# Side-chain substitutions in a minibinder against the exodeoxyribonuclease 7 small subunit

The target is the exodeoxyribonuclease 7 small subunit from Alicyclobacillaceae.

Target sequence: MTPKETDNSDLTFELAMRRLEETVRLLEAGELTLSDSIERYKEAMQLVQFCRTQLDRAELEIERLLAEDGADKEENGA

Starting binder sequence: PPPSAAEQEQRSFEEQLAEALAAIFRAAEENEMSPGEVAAAIIRAHAPLLRKQRRRIRRRFRRFLRRRLGGHQ

Folding the sequences together gives this model.
Amino acid sequence: MTPKETDNSDLTFELAMRRLEETVRLLEAGELTLSDSIERYKEAMQLVQFCRTQLDRAELEIERLLAEDGADKEENGA
Amino acid sequence: PPPSAAEQEQRSFEEQLAEALAAIFRAAEENEMSPGEVAAAIIRAHAPLLRKQRRRIRRRFRRFLRRRLGGHQ
Repeated sequence: MTPKETDNSDLTFELAMRRLEETVRLLEAGELTLSDSIERYKEAMQLVQFCRTQLDRAELEIERLLAEDGADKEENGA
Repeated sequence: PPPSAAEQEQRSFEEQLAEALAAIFRAAEENEMSPGEVAAAIIRAHAPLLRKQRRRIRRRFRRFLRRRLGGHQ
């Protein structure tokens, strides 16, 4: 929705990390009602889960690439 | 025979998070933290682990690319 066009997923990760830090500050201030605190916590954890899912997928891709690279070397060069 | 640095850091994200959460809940049980502080601490426990995981992924990918660039036989 924002006019900021980012082609880099690293910027999306950094934006999420910044929002987590902002949520931490708000919760630590101790001025939210219990209901508001629960909602802010839930939102933050959704951001965490989003980040974890993206990183887990990227890690699996790297594992796949490394496995393919090693297998090519032994079978092909006989 | 020393274990490699990678083996020592292969504790899962989940294990490291569980240790941090246990410490947070213990402090809250001792009545040292407000509910807001507990929530904030839980969220804060994730940030360094997420950054560490991203750093590991970048390093492994960079290593993969070096093998491609250096393999000219």

All structures and binding outcomes described here are computational predictions, and none has been measured.

## 1. R60→F

R60→F, in the binder's second helix, is predicted to be unfavorable for binding. The arginine forms a salt bridge with target E59 and rests against target I62, whereas phenylalanine only grazes I62. The ring apparently gives up a charge pair without useful burial in return. The starting design remains the baseline, the best design so far.

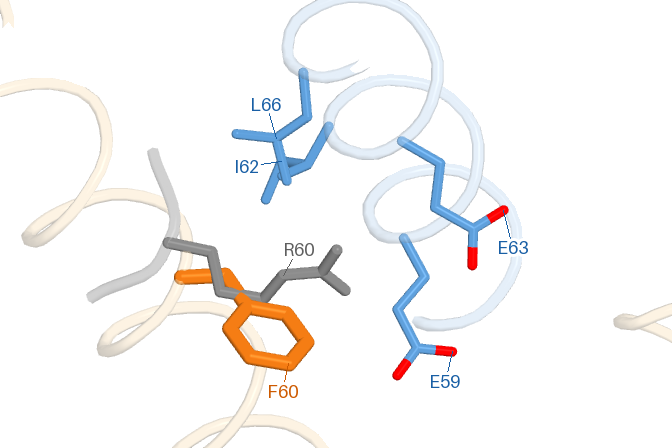
R60→F near target E59 and I62, with the old side chain in gray, the new one in orange and target residues in blue. In every panel, a dashed line is a polar contact in that particular model; a bond that most other predictions lack is treated as absent in the text.

## 2. L50→V

Relative to the baseline, L50→V makes the predicted interaction far weaker. This second-helix leucine nestles among target F13, M17, V48, C51 and R52. The mutant cannot be placed reliably on the target, so its contacts are unknown, but the shorter, β-branched valine plausibly underfills this largely hydrophobic site.

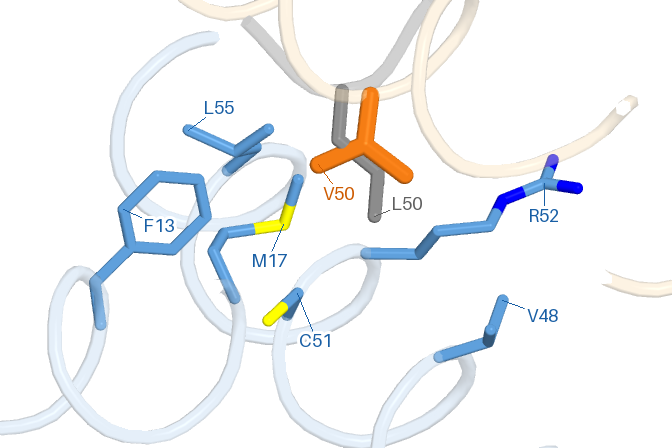
L50→V amid target F13, M17, V48, C51, R52 and L55.

## 3. A39→E, R51→V and R58→M

After A39→E, R51→V and R58→M, all in the second helix, the binder is expected to bind far more loosely. In the baseline, A39 lies against target L27 and Y41, R51 pairs with target E14 and touches M17, and R58 has no persistent partner. No dependable bound structure emerges for the mutant. A charge on a hydrophobic surface or a lost salt bridge could be responsible, but the effects cannot be separated.

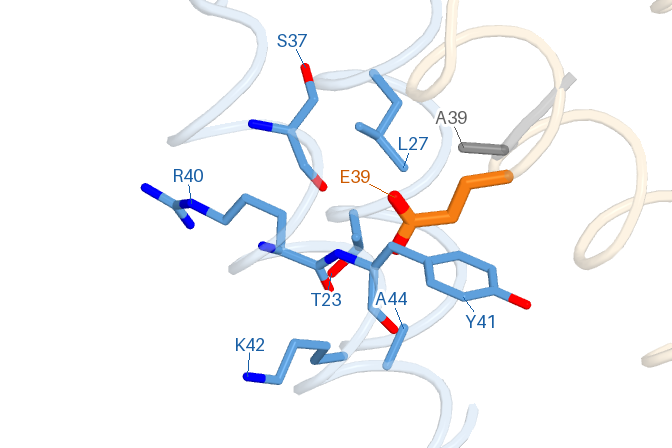
A39→E near target L27 and Y41, with the mutant superimposed on the earlier design's pose.

## 4. F13→Y

The modelled interaction between the target and the F13→Y mutant benefits. Both rings at this first-helix position lie against target R52, so the contacts do not explain the gain. Tyrosine's hydroxyl may simply suit the polar surroundings of an arginine. This mutant becomes the baseline.

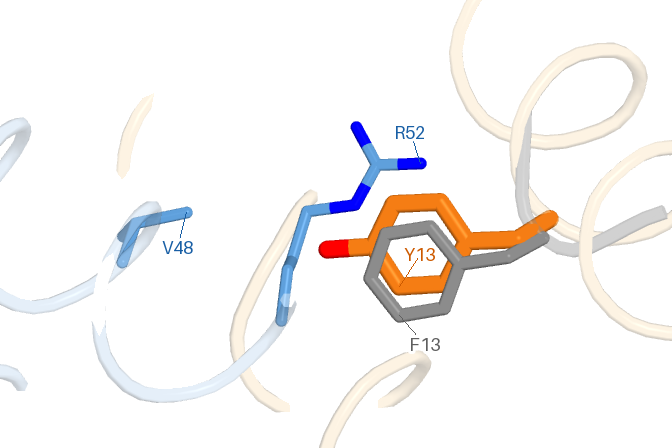
Binder F13→Y beside target V48 and R52.

## 5. A47→I, F64→L and R68→D

For the second-helix mutations A47→I, F64→L and R68→D, the computed effect on binding is favorable. Where A47 only brushes target M17, isoleucine reaches M17, L20 and E21. L64 keeps phenylalanine's contacts with target L65 and L66, while D68 replaces an unengaged arginine and brings a like charge near target D69. Better filling at position 47 is a plausible explanation, although no mutant isolates it. All three mutations join the baseline.

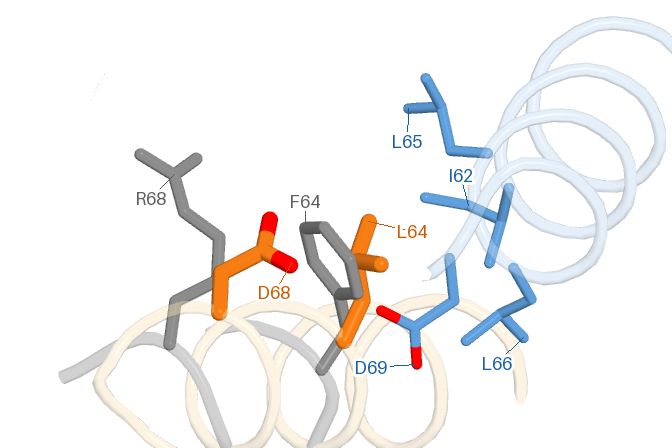
F64→L and R68→D near target L65, L66 and D69.

## 6. Q10→L, E32→G and H46→N

Compared with the baseline, Q10→L, E32→G and H46→N make the predicted interaction much weaker. In the second helix, H46 spans target M45 and V48, but asparagine retains only V48. First-helix position 10 loses a marginal contact with target D56, and loop position 32 stays unengaged. Binder Y13 and E14 also part from target R52, suggesting that the first helix shifts, though this mutant alone cannot identify the cause.

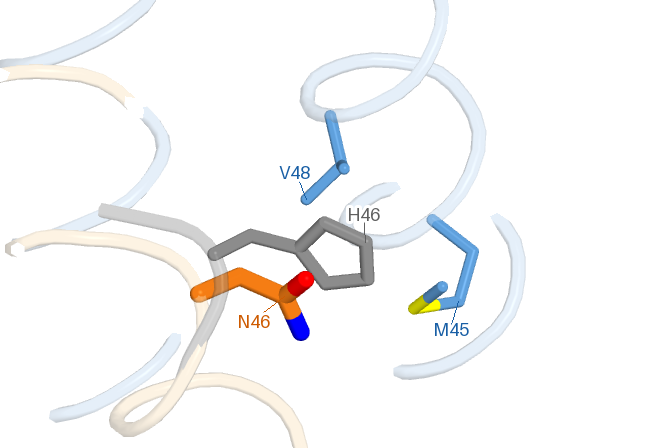
H46→N beside target M45 and V48.

## 7. R11→M, I43→L and R67→D

With R11→M, I43→L and R67→D, the binder is predicted to bind more loosely. In the second helix, L43 keeps isoleucine's contacts with target L20, V24, Y41 and A44 and adds M45, but binder H46 loses M45 and L50 loses target F13. D67 forfeits arginine's salt bridge to target D69, while first-helix position 11 has no lasting contact either way. Disturbed packing and the missing charge pair may both contribute.

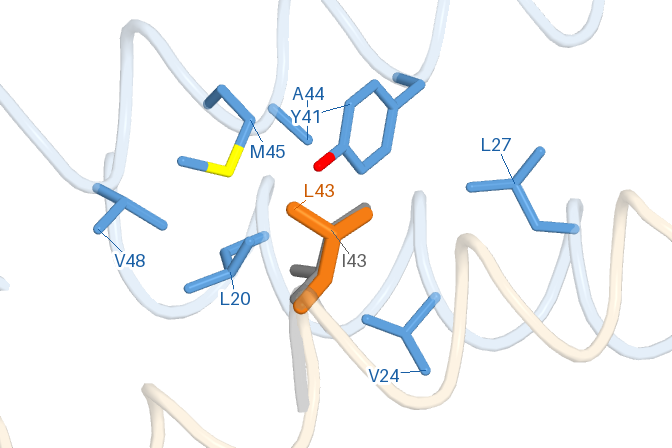
I43→L among target L20, V24, Y41, A44 and M45.

## 8. E9→D, I43→L and H46→N

The computed interaction with the target suffers greatly in the mutant carrying E9→D, I43→L and H46→N. Shortening first-helix E9 removes both its contact with target E59 and their close like charges. L43 exchanges target L20 for M45, and N46 loses M45 while keeping V48. The asparagine gains a hydrogen bond to target R52, but binder E14 loses its salt bridge there. The new bond seems insufficient to offset the combined changes.

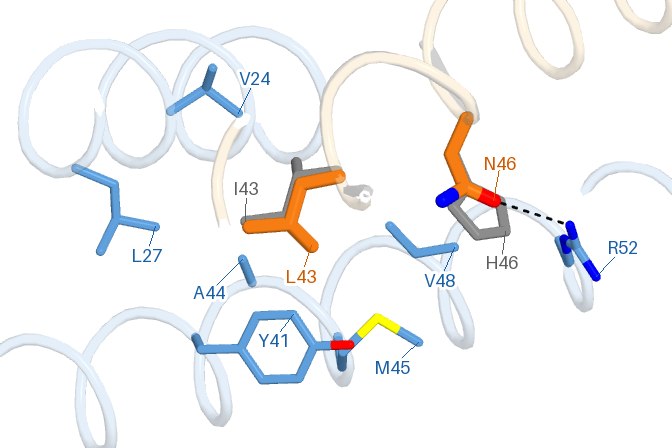
I43→L and H46→N near target Y41, M45, V48 and R52.

## 9. G36→V, A39→L and I57→V

The prediction for G36→V, A39→L and I57→V, all in the second helix, is unfavorable. V36 meets target L27 and S37, where glycine only skims L27. L39 keeps target Y41 but leaves L27 for S37 and I38. Further along, I57 covers target L55, A58 and E59, whereas valine reaches only E59. Binder Y13 and E14 again lose target R52, so added bulk may reseat the binder, although the shorter residue at 57 could matter as much.

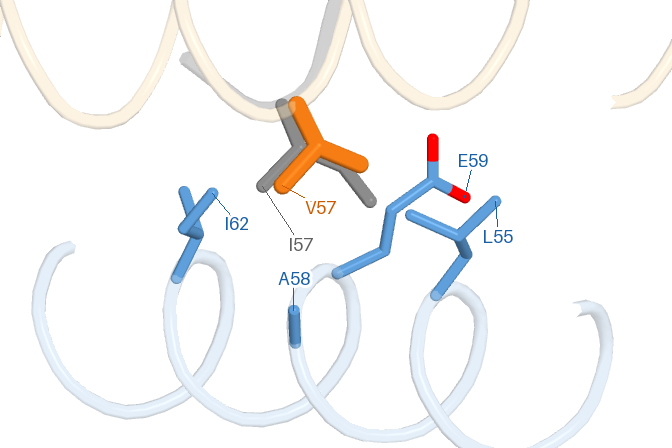
I57→V facing target L55, A58, E59 and I62.

## 10. S4→R, I47→W and I57→L

Relative to the baseline, S4→R, I47→W and I57→L make the modelled interaction far weaker. In the N-terminal loop, R4 loses serine's hydrogen bond to target E63. W47 keeps target M17 and E21 but not L20, and L57 trades target L55 for I62. Tryptophan may be too bulky to settle where isoleucine does, but its share of the loss is unresolved.

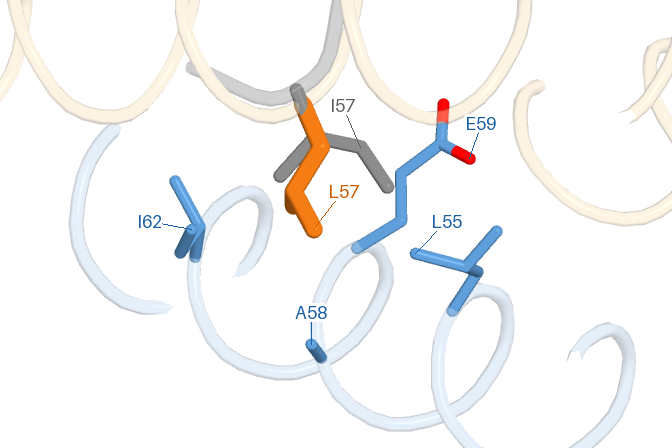
I57→L alongside target L55, A58, E59 and I62.

## 11. G36→M, A39→F and R60→H

After G36→M, A39→F and R60→H, looser binding is expected. M36 extends to target L27, L34 and S37, and F39 adds target S37 and I38 to alanine's contacts. However, H60 keeps target I62 without the salt bridge to E59, and binder Y13 and E14 disengage from target R52. Broader hydrophobic contact at the start of the second helix apparently fails to repay these losses.

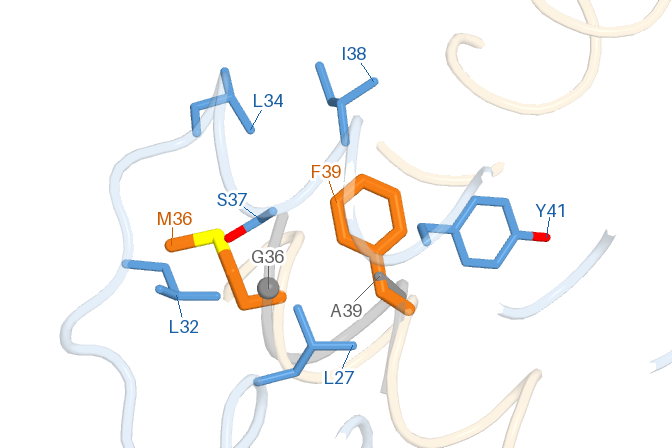
A39→F and G36→M near target L27, L34, S37, I38 and Y41.

## 12. H46→N

The predicted interaction between the target and the H46→N single mutant suffers greatly. Asparagine again holds target V48 but loses M45. Binder Y13 and E14 leave target R52, while binder L21 and F25 pick up target I38 and L34, respectively. The histidine ring therefore seems to help seat the whole binder. This mutation could by itself account for the large losses in mutants 6 and 8, though their other mutations need not be harmless.

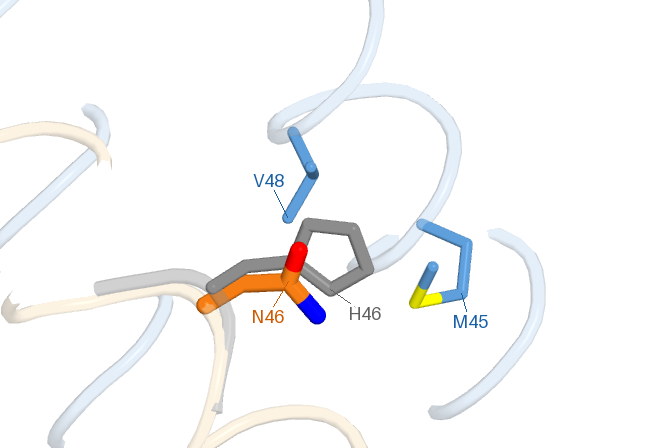
The single mutation H46→N beside target M45 and V48.

## 13. Y13→F

The reversion Y13→F is computed to be unfavorable for binding. Either ring contacts target R52, and binder R60 even gains a salt bridge to target E63, so the contacts again offer no explanation. The result nevertheless agrees with mutant 4, and tyrosine stays.

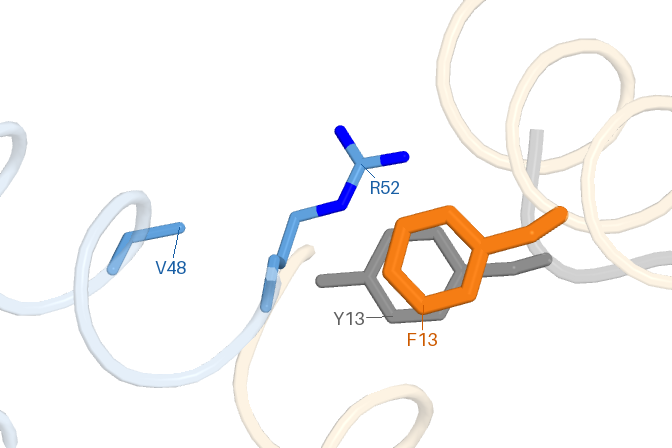
Binder Y13→F next to target V48 and R52.

## 14. Q10→M, I42→V and L50→Y

Against the baseline, Q10→M, I42→V and L50→Y make the predicted interaction much weaker. M10 loses glutamine's faint contact with target D56, and second-helix V42 scarcely reaches target Y41, on which isoleucine rests. Y50 keeps target M17 and C51 but exchanges F13 and R52 for V48 and L55, with a hydrogen bond to the V48 backbone. Together with mutant 2, this suggests a site fitted to leucine, although tyrosine is not tested alone.

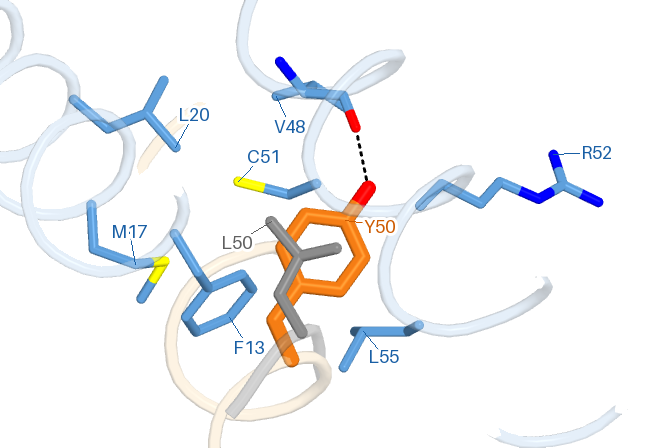
L50→Y surrounded by target F13, M17, V48, C51, R52 and L55.

## 15. S34→T

After S34→T, the binder is expected to bind about as before. Neither residue at this loop position engages the target steadily, which fits a tolerated conservative change. Binder R56 loses its salt bridge to target E59 at no evident cost. The baseline keeps serine.

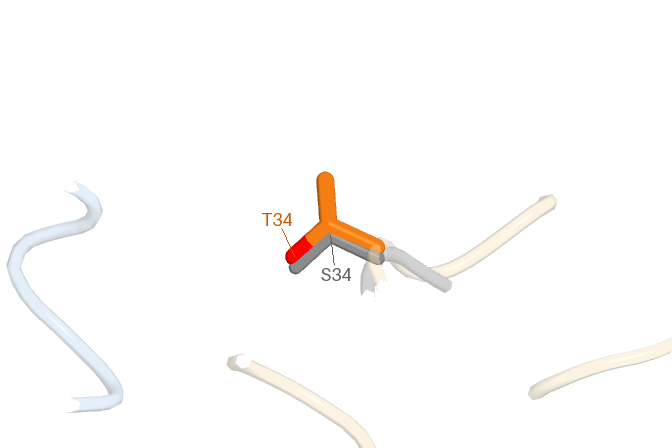
S34→T, with no target residue near enough to be drawn.

## 16. E14→D

The modelled interaction between the target and the E14→D mutant is essentially unaffected. The shorter acid in the first helix preserves the salt bridge to target R52, suggesting that charge matters more than length here. New contacts from binder A5 to target E63 and from binder A6 to target L60 bring no clear advantage, and the mutation is not carried forward.

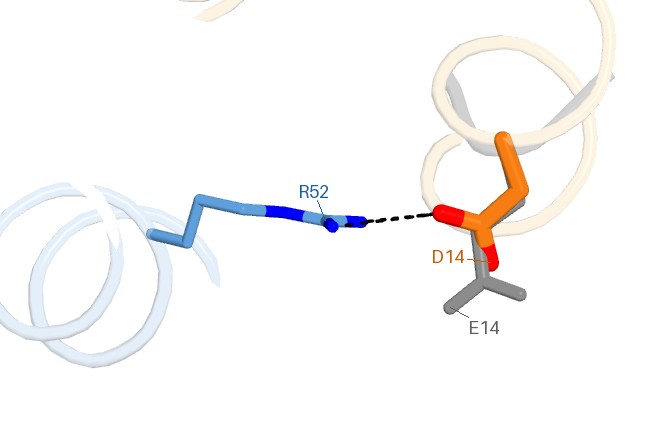
Binder E14→D beside target R52.

## The final design and what the predictions favor

The best design is mutant 5, which carries F13→Y, A47→I, F64→L and R68→D. It is predicted to bind far better than the starting design, and its interface is modelled with confidence.

Final binder sequence: PPPSAAEQEQRSYEEQLAEALAAIFRAAEENEMSPGEVAAAIIRAHIPLLRKQRRRIRRRFRRLLRRDLGGHQ

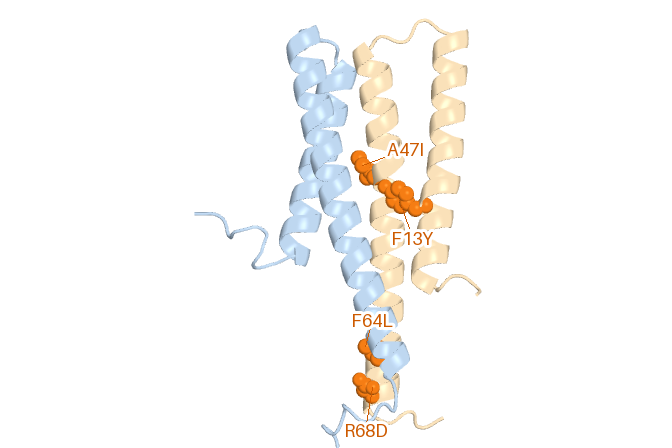
The final complex, with the target in pale blue, the binder in pale orange and side chains that differ from the start as orange spheres.

The predictions favor a long second helix that lays closely fitted side chains along the target's helices. The clearest preferences are leucine at 50, among target F13, M17, C51 and R52, and histidine at 46, across target M45 and V48. Isoleucines at binder positions 42, 43, 47 and 57, with L64, extend this hydrophobic strip, although their support comes only from combined mutations.

Around the strip, the models favor complementary charge: binder R44, R51, R54, R60 and R67 pair with target acids, though only R60 is tested alone. On the first helix, tyrosine is preferred to phenylalanine at 13, and either acid serves at 14, both meeting target R52.

The predictions argue against shrinking binder L50 or H46, replacing R60 with a ring and, less certainly, enlarging G36 or A39. Extra contacts do not ensure a better predicted interaction, and every mutant that loses the first helix's hold on target R52 fares worse.